# Tuning a minibinder against a putative pre-16S rRNA nuclease

The target is a bacterial protein annotated as a putative pre-16S rRNA nuclease. The binding site brings together an exposed loop, its flanking strands and both ends of the chain, and the binder is a helical miniprotein of 68 residues. All structures and outcomes here come from computation, with nothing measured in the lab.

Target sequence: MKRILGIDWGEKKMGVSVSDLLHITASGVGVFYGDKEEKMKKIGELIKKYDVEKIVLGLPISLSGKIENQGKMTLEIKDEIEERFKIKIELIDERFTSKISKDKFSYEKKKGLKIKQKKIEDDVSSAIIILNSYLSRLR

Starting binder: MNFLKRLFSPRTMRRVRRLYREEGMSPSELYKLFMEVVREAFGNGLSPAQKAYIQRSIAEKVKEIAAA

Folding the sequences together gives this model.
Amino acid sequence: MKRILGIDWGEKKMGVSVSDLLHITASGVGVFYGDKEEKMKKIGELIKKYDVEKIVLGLPISLSGKIENQGKMTLEIKDEIEERFKIKIELIDERFTSKISKDKFSYEKKKGLKIKQKKIEDDVSSAIIILNSYLSRLR
Amino acid sequence: MNFLKRLFSPRTMRRVRRLYREEGMSPSELYKLFMEVVREAFGNGLSPAQKAYIQRSIAEKVKEIAAA
Repeated sequence: MKRILGIDWGEKKMGVSVSDLLHITASGVGVFYGDKEEKMKKIGELIKKYDVEKIVLGLPISLSGKIENQGKMTLEIKDEIEERFKIKIELIDERFTSKISKDKFSYEKKKGLKIKQKKIEDDVSSAIIILNSYLSRLR
Repeated sequence: MNFLKRLFSPRTMRRVRRLYREEGMSPSELYKLFMEVVREAFGNGLSPAQKAYIQRSIAEKVKEIAAA
């Protein structure tokens, strides 16, 4: 039984989530900082650690539907991950996931007590939301 | 409660029935697999009543799988 990994790739960091064994819910793994090679090495470690069969990668698209510099970087990273690890990548359009993240952020901002913890949760939360978006499509 | 609907979705049930019929996973192993998923989803965050309800629901579903 294999798991699914969710990735929110950024230039300086990436957020990572992982599914349960039945692909029902996503859980946070962490936020990992480093250059491309350091993050790729971490992905390889996580694929082995969780026995991952598939990666779900967020694709930044503007509200106009254009893929800009961040989205182009993501497409290049997709190709590189597939080549290095021989693993299937599914792309998730991030335009439909941001509302859930913003609603959670607004609630915690009202409390005011967890600014640093909230920032860390927001980074991991994006990876969780990306993976949960994919998992919710599985019927 | 969307969790149990997703847990018992047609896709999940096809995968679980294959584990039972084709890979020889016992009813008790199926129950443990479902409960492992519950623990990953909720940790210790379920009340005793919520946990008991989920346990009964899973036990009933495992019985259905074993009876088919």

The target's loop runs from Asp20 through Leu21, Leu22 and His23 to Ile24. Nearby lie its Met1 and Arg3, and its C-terminal Leu138 and Arg139. Each variant is compared with the parent, the best design up to that point.

## Aspartate in place of Glu40

How would binding shift with aspartate in place of Glu40? This glutamate, on the binder's third helix, forms a salt bridge with target Arg3 and rests against Asp20.

It would probably weaken sharply, and no reliable binding pose emerges. Aspartate keeps the charge but is one carbon shorter, so it may fail to reach Arg3.

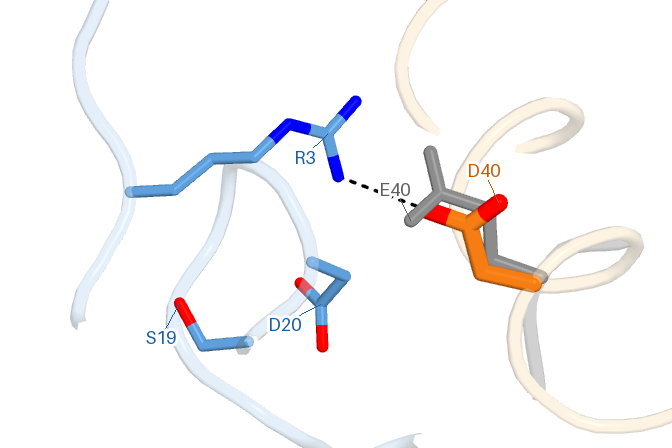
Aspartate in place of Glu40 near target Arg3, Ser19 and Asp20, with the old side chain gray, the new one orange and target residues blue. The close-ups each come from a single predicted structure, whose polar contacts are dashed; only those that persist from model to model count as bonds in the text.

## Tyrosine in place of Leu33, leucine in place of Glu36

Do these two third-helix mutations help or hurt? The binder's Leu33 lies against target Leu21 and Leu22, while its Glu36 only grazes Arg3 and Leu21.

They are predicted to hurt badly, leaving the binder without a convincing placement. Tyrosine may be too bulky beside the two leucines, or the lost charge near Arg3 may matter; the pair leaves this open.

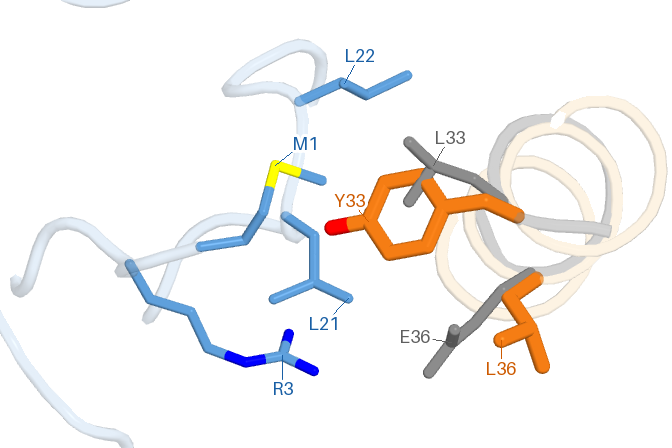
Tyrosine in place of Leu33 and leucine in place of Glu36, overlaid on the parent's pose by target Met1, Arg3, Leu21 and Leu22.

## Histidine in place of Arg11

Does histidine in place of Arg11 make a better or a worse binder? From the second helix, Arg11 hydrogen-bonds to target His23, leans on Leu138 and Arg139, and shares a backbone hydrogen bond with Arg139.

A worse one, by prediction. Histidine keeps those contacts, and binder Arg15 gains a salt bridge to target Glu53 and hydrogen bonds to the backbones of Lys2 and Leu21. But binder Glu40 loses Arg3 and Asp20, which may outweigh the gains.

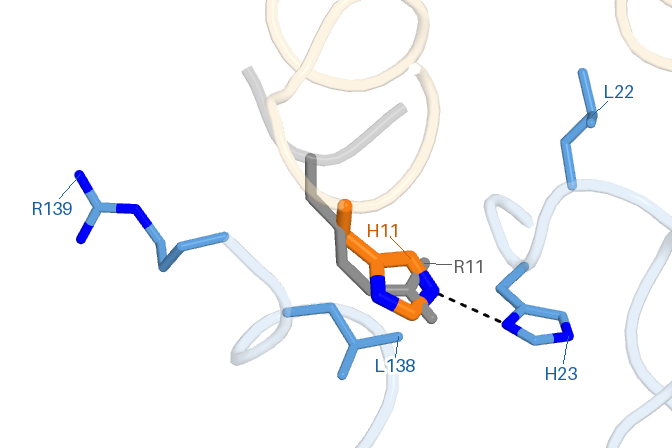
Histidine in place of Arg11, beside target Leu22, His23, Leu138 and Arg139.

## Leucine in place of Arg11, tryptophan in place of Leu33

What would these two mutations do to binding? Arg11 links target His23 to the C-terminal tail, and Leu33 covers target Leu21 and Leu22.

Binding would likely be much weaker, with no dependable pose. Leucine's side chain cannot hydrogen-bond to His23, and tryptophan may crowd the loop. Either could be responsible.

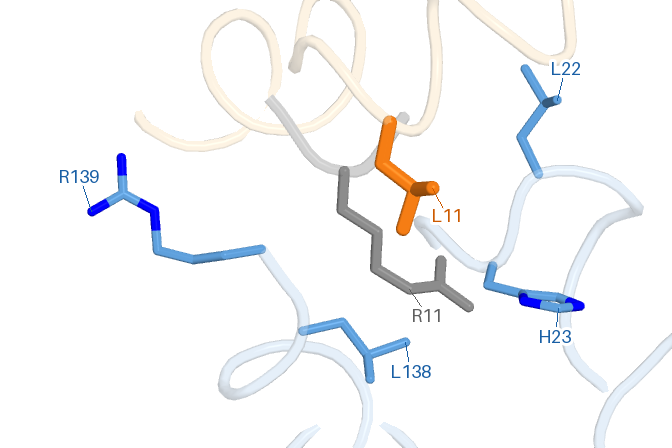
Leucine in place of Arg11, with target Leu22, His23, Leu138 and Arg139.

## Methionine in place of Thr12

Does methionine in place of Thr12 help or hurt? This small second-helix residue touches target Leu22.

It hurts greatly in the model, which finds no trustworthy complex. Methionine looks like a natural partner for leucine, but perhaps this spot needs a polar group, which threonine supplies.

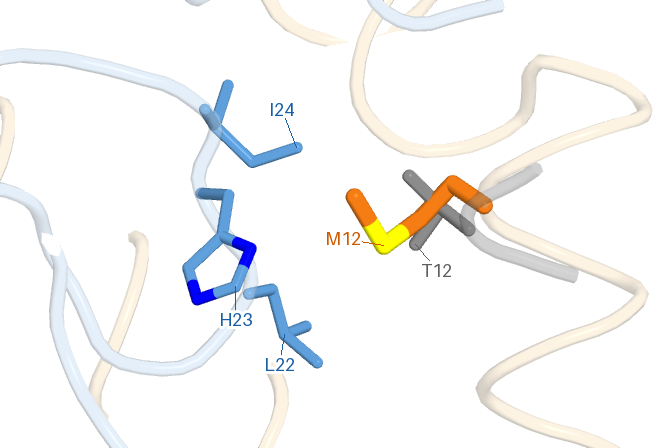
Methionine in place of Thr12, overlaid on the parent's pose near target Leu22, His23 and Ile24.

## Methionine in place of Arg15, tyrosine in place of Phe34

Is the binder better or worse with this pair? Its Arg15 hydrogen-bonds to the backbone of target Leu22 and to His23, which it also lies against. Its Phe34 contacts Leu22.

It is predicted to be better, and this variant becomes the parent. Met15 gives up the hydrogen bonds and settles against Leu22, which Tyr34 still touches. A snugger nonpolar cover for that leucine is a plausible reason, though neither mutation can take the credit alone.

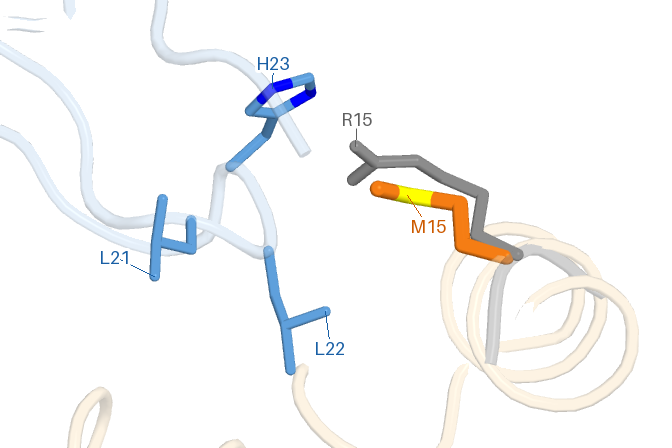
Methionine in place of Arg15 by target Leu21, Leu22 and His23, with the old binder overlaid on the new pose.

## Phenylalanine in place of Arg6

How would binding respond to phenylalanine in place of Arg6? On the first helix, Arg6 lies along target Ile24 and hydrogen-bonds to its backbone.

It would probably fall steeply. The ring touches Ile24 and Arg139, but the pose moves, and binder Phe3 and Val37 both lose Ile24. The missing hydrogen bond may have held the binder in register.

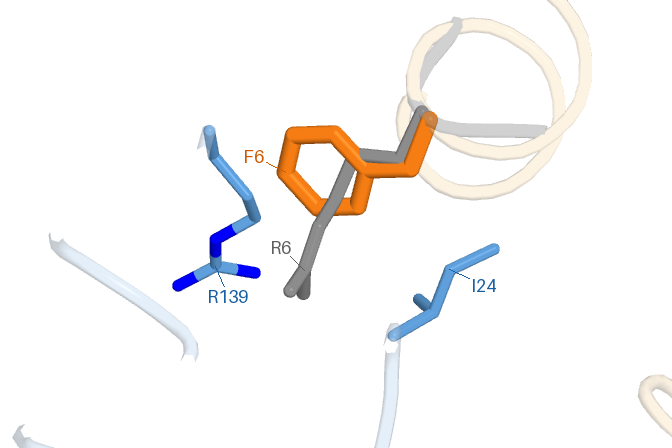
Phenylalanine in place of Arg6 near target Ile24 and Arg139, with the old binder overlaid on the new pose.

## Alanine in place of Leu4, glutamine in place of Glu36

Do these mutations help or hurt? Both positions are peripheral: binder Leu4 brushes target Leu113, and Glu36 brushes Arg3 and Leu21.

Neither, the prediction says, so the parent stays. Ala4 makes no lasting contact, and Gln36 grazes the same pair as before. Binder Phe3 and Leu7 pick up target Thr25 and Ile24, while Val37 loses Ile24 and Glu40 loses Asp20. The charge at position 36 seems dispensable.

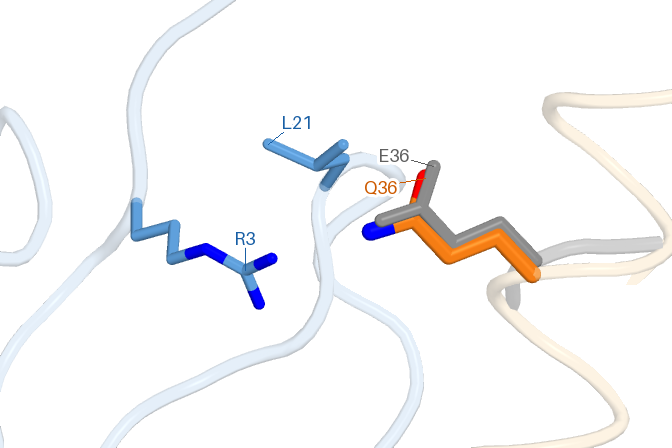
Glutamine in place of Glu36, near target Arg3 and Leu21.

## Arginine in place of Thr12

Would arginine in place of Thr12 give a better or a worse binder? The threonine's only partner is target Leu22.

A better one in the model, and it takes over as parent. Arg12 hydrogen-bonds to the backbones of Leu22, His23 and Leu138 while lying against Leu22 and Ile24. Binder Leu7 gains Ile24 and Val16 gains Leu22, though Leu33 loses Leu22 and Val37 loses Ile24.

Arginine appears to tie loop to tail through their backbone oxygens. Methionine, tried on the starting design, offers length without such a hydrogen-bonding tip.

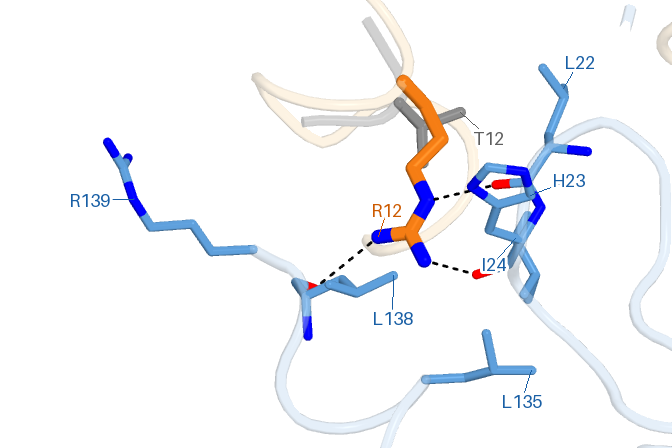
Arginine in place of Thr12, among target Leu22, His23, Ile24, Leu135, Leu138 and Arg139.

## Asparagine in place of Arg11, glutamate in place of Phe42

How would binding change with these two? Arg11 still engages target His23, Leu138 and Arg139, whereas Phe42, on the third helix, has no regular contact with the target.

It would likely weaken severely, and no credible pose is found. Asparagine may be too short to span His23 and the tail, or glutamate may unsettle the binder's own fold.

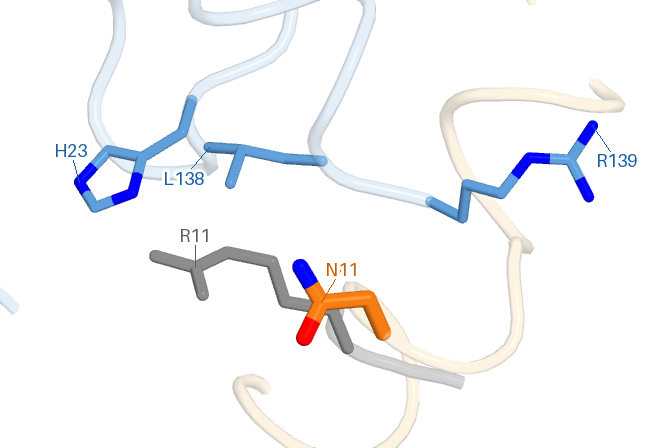
Asparagine in place of Arg11, near target His23, Leu138 and Arg139.

## Tyrosine in place of Arg11

Does tyrosine in place of Arg11 help or hurt? At stake are the hydrogen bond to target His23 and the contacts with Leu138 and Arg139.

It is predicted to help, and Tyr11 is carried forward. It keeps all of these, including the backbone bond to Arg139, and also presses against His23. Binder Pro10 now meets Arg139, and Arg12 adds a hydrogen bond to the backbone of Leu135. Tyrosine seems to combine enough reach, a polar tip and a broad packing face.

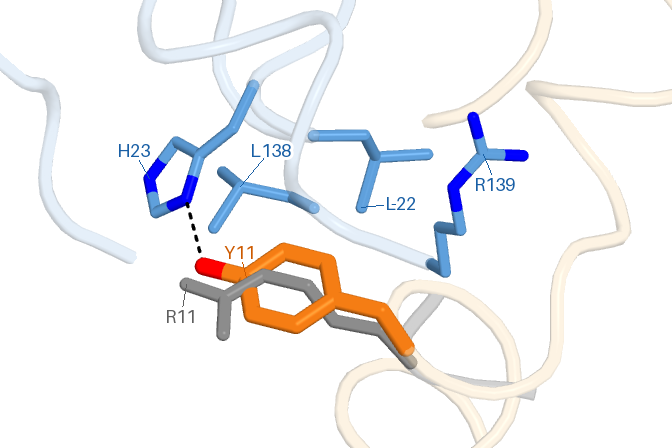
Tyrosine in place of Arg11, beside target Leu22, His23, Leu138 and Arg139.

## Histidine in place of Glu40

Is histidine in place of Glu40 a change for better or worse? The glutamate pairs with target Arg3 and touches Asp20.

For worse, as modelled. His40 turns to target Thr25, Ala26 and Ser27, hydrogen-bonding to the threonine and serine, and binder Val37 regains Ile24. These extra contacts apparently do not repay the lost salt bridge.

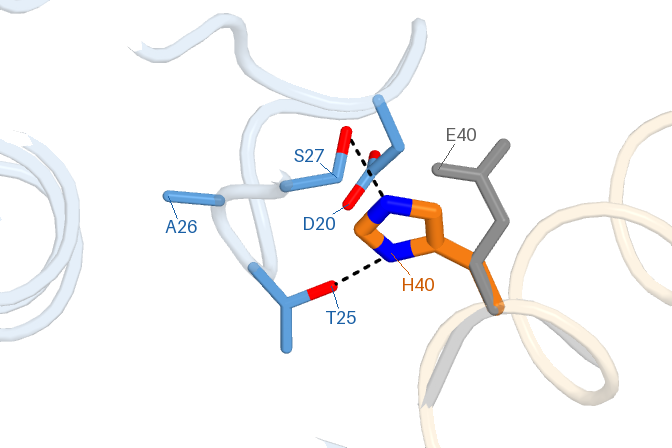
Histidine in place of Glu40 by target Asp20, Thr25, Ala26 and Ser27, with the old binder overlaid on the new pose.

## Histidine in place of Tyr11

Where would binding go with histidine in place of Tyr11? The tyrosine both hydrogen-bonds to and rests on target His23, besides holding Leu138 and Arg139.

It would probably weaken. His11 keeps the tail contacts but lets go of His23. Histidine did reach that residue in the starting design and still lost ground, so its smaller ring may be a poorer fit even when the bond forms.

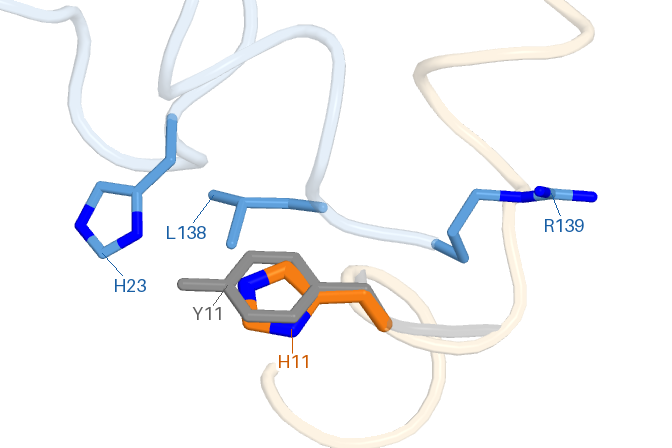
Histidine in place of Tyr11 near target His23, Leu138 and Arg139, with the old binder overlaid on the new pose.

## Lysine in place of Glu22, threonine in place of Ser57

Does this pair help or hurt? Neither the binder's Glu22, on the second helix, nor its Ser57, on the fourth, keeps contact with the target.

Predicted binding is about the same, and the parent is kept. The new residues also stay clear, which probably explains why even a charge reversal passes unnoticed.

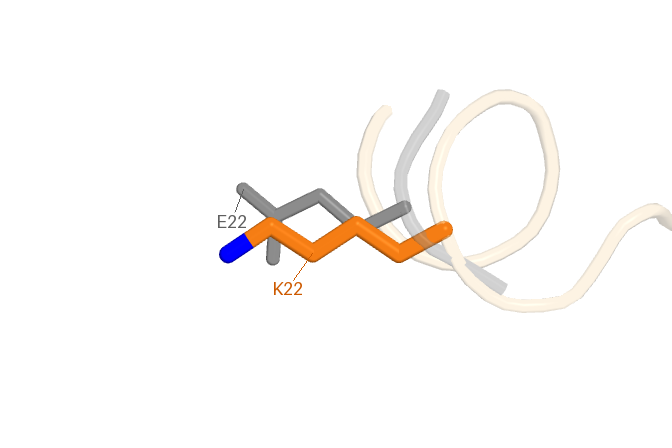
Lysine in place of Glu22, with no target residue close enough to draw.

## Glutamate in place of Gln50, lysine in place of Ala52

Do two added charges make a better or a worse binder? Gln50 and Ala52 sit on the binder's fourth helix, without a stable partner on the target.

Neither; it is expected to stay comparable, and the parent stands. Glu50 and Lys52 find no lasting partners either, suggesting that this helix lies outside the working interface.

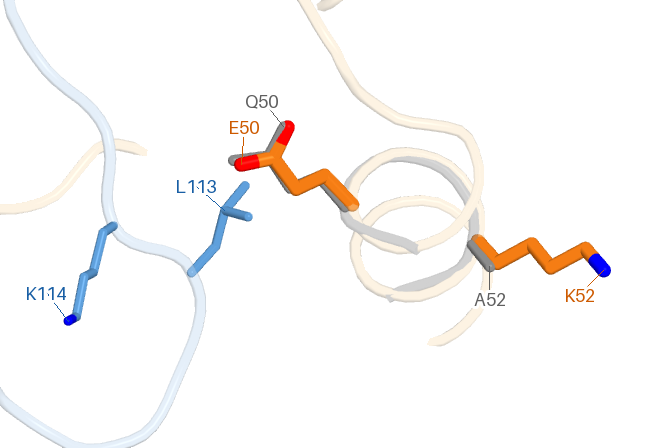
Glutamate in place of Gln50 and lysine in place of Ala52, with target Leu113 and Lys114 and the old binder overlaid on the new pose.

## Phenylalanine in place of Tyr11, valine in place of Glu36

How would these mutations shift binding? Tyr11 bridges target His23 and the tail, while Glu36 just skims Arg3 and Leu21.

It would likely drop a long way. Phe11 still touches Leu138 and Arg139 but loses His23 and the backbone bond to Arg139. Val36 has no regular contact, binder Pro10 loses Arg139, and Glu40 loses Asp20. The missing hydroxyl is a suspect, but valine, a poor helix former, may share the blame.

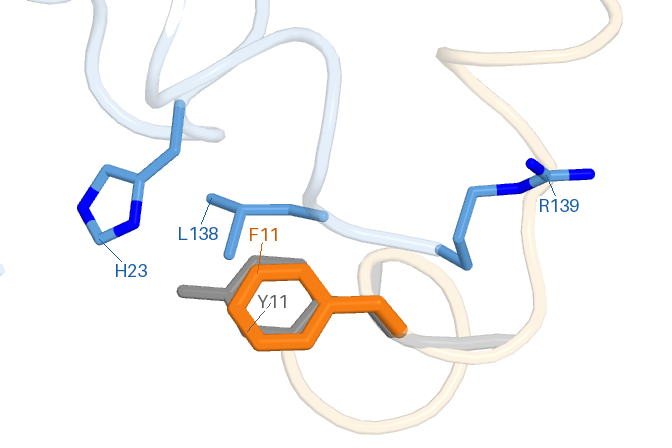
Phenylalanine in place of Tyr11 by target His23, Leu138 and Arg139, with the old binder overlaid on the new pose.

## Aspartate in place of both Arg12 and Met15

Do two aspartates help or hurt here? Arg12 hydrogen-bonds to the backbones of target Leu22, His23, Leu135 and Leu138 and touches Leu22 and Ile24. Met15 lies on Leu22 and His23.

They hurt heavily in the prediction, and no convincing pose remains. Short, negative side chains cannot donate hydrogen bonds to backbone oxygens and cover a leucine poorly, so both may contribute.

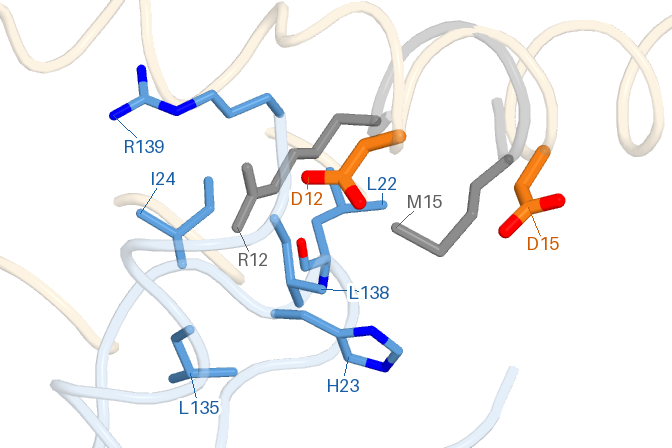
Aspartate in place of both Arg12 and Met15, overlaid on the parent's pose near target Leu22, His23, Ile24, Leu135, Leu138 and Arg139.

## What this target wants from a binder

The best design carries Tyr11, Arg12, Met15 and Tyr34. It is predicted to bind far better than the starting design, with a confidently modelled interface.

Final binder: MNFLKRLFSPYRMRMVRRLYREEGMSPSELYKLYMEVVREAFGNGLSPAQKAYIQRSIAEKVKEIAAA

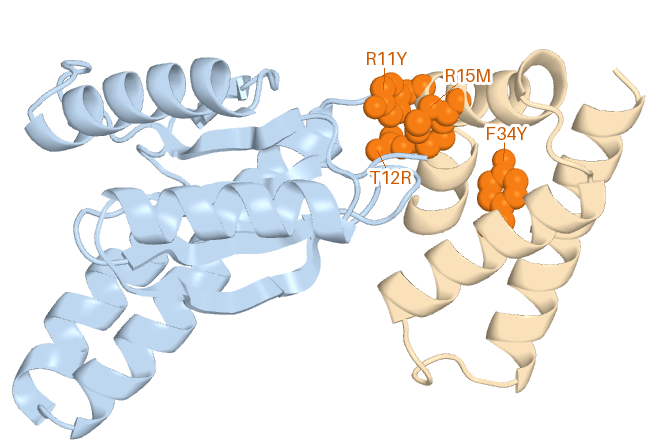
The final complex, with the target pale blue, the binder pale orange and the side chains changed from the start as orange spheres.

The predictions favor a binder that wraps the target's loop in nonpolar side chains. Binder Met15, Val16, Tyr34 and Val37 surround Leu22; Phe3 and Leu7 cover Ile24; and Leu19 and Leu33 meet Met1, with Leu33 also on Leu21.

They also favor long polar anchors: arginines at binder positions 6 and 12 to bond to the target's backbone, tyrosine at 11 to join His23 to the tail, and glutamate at 40 to reach Arg3.

They argue against shortening these anchors or making them purely nonpolar. Large rings at position 33 and acids at 12 and 15 also look risky, though these were only tried in pairs. The mutations tried at binder positions 4, 22, 50, 52 and 57, at or beyond the rim of the interface, make little predicted difference.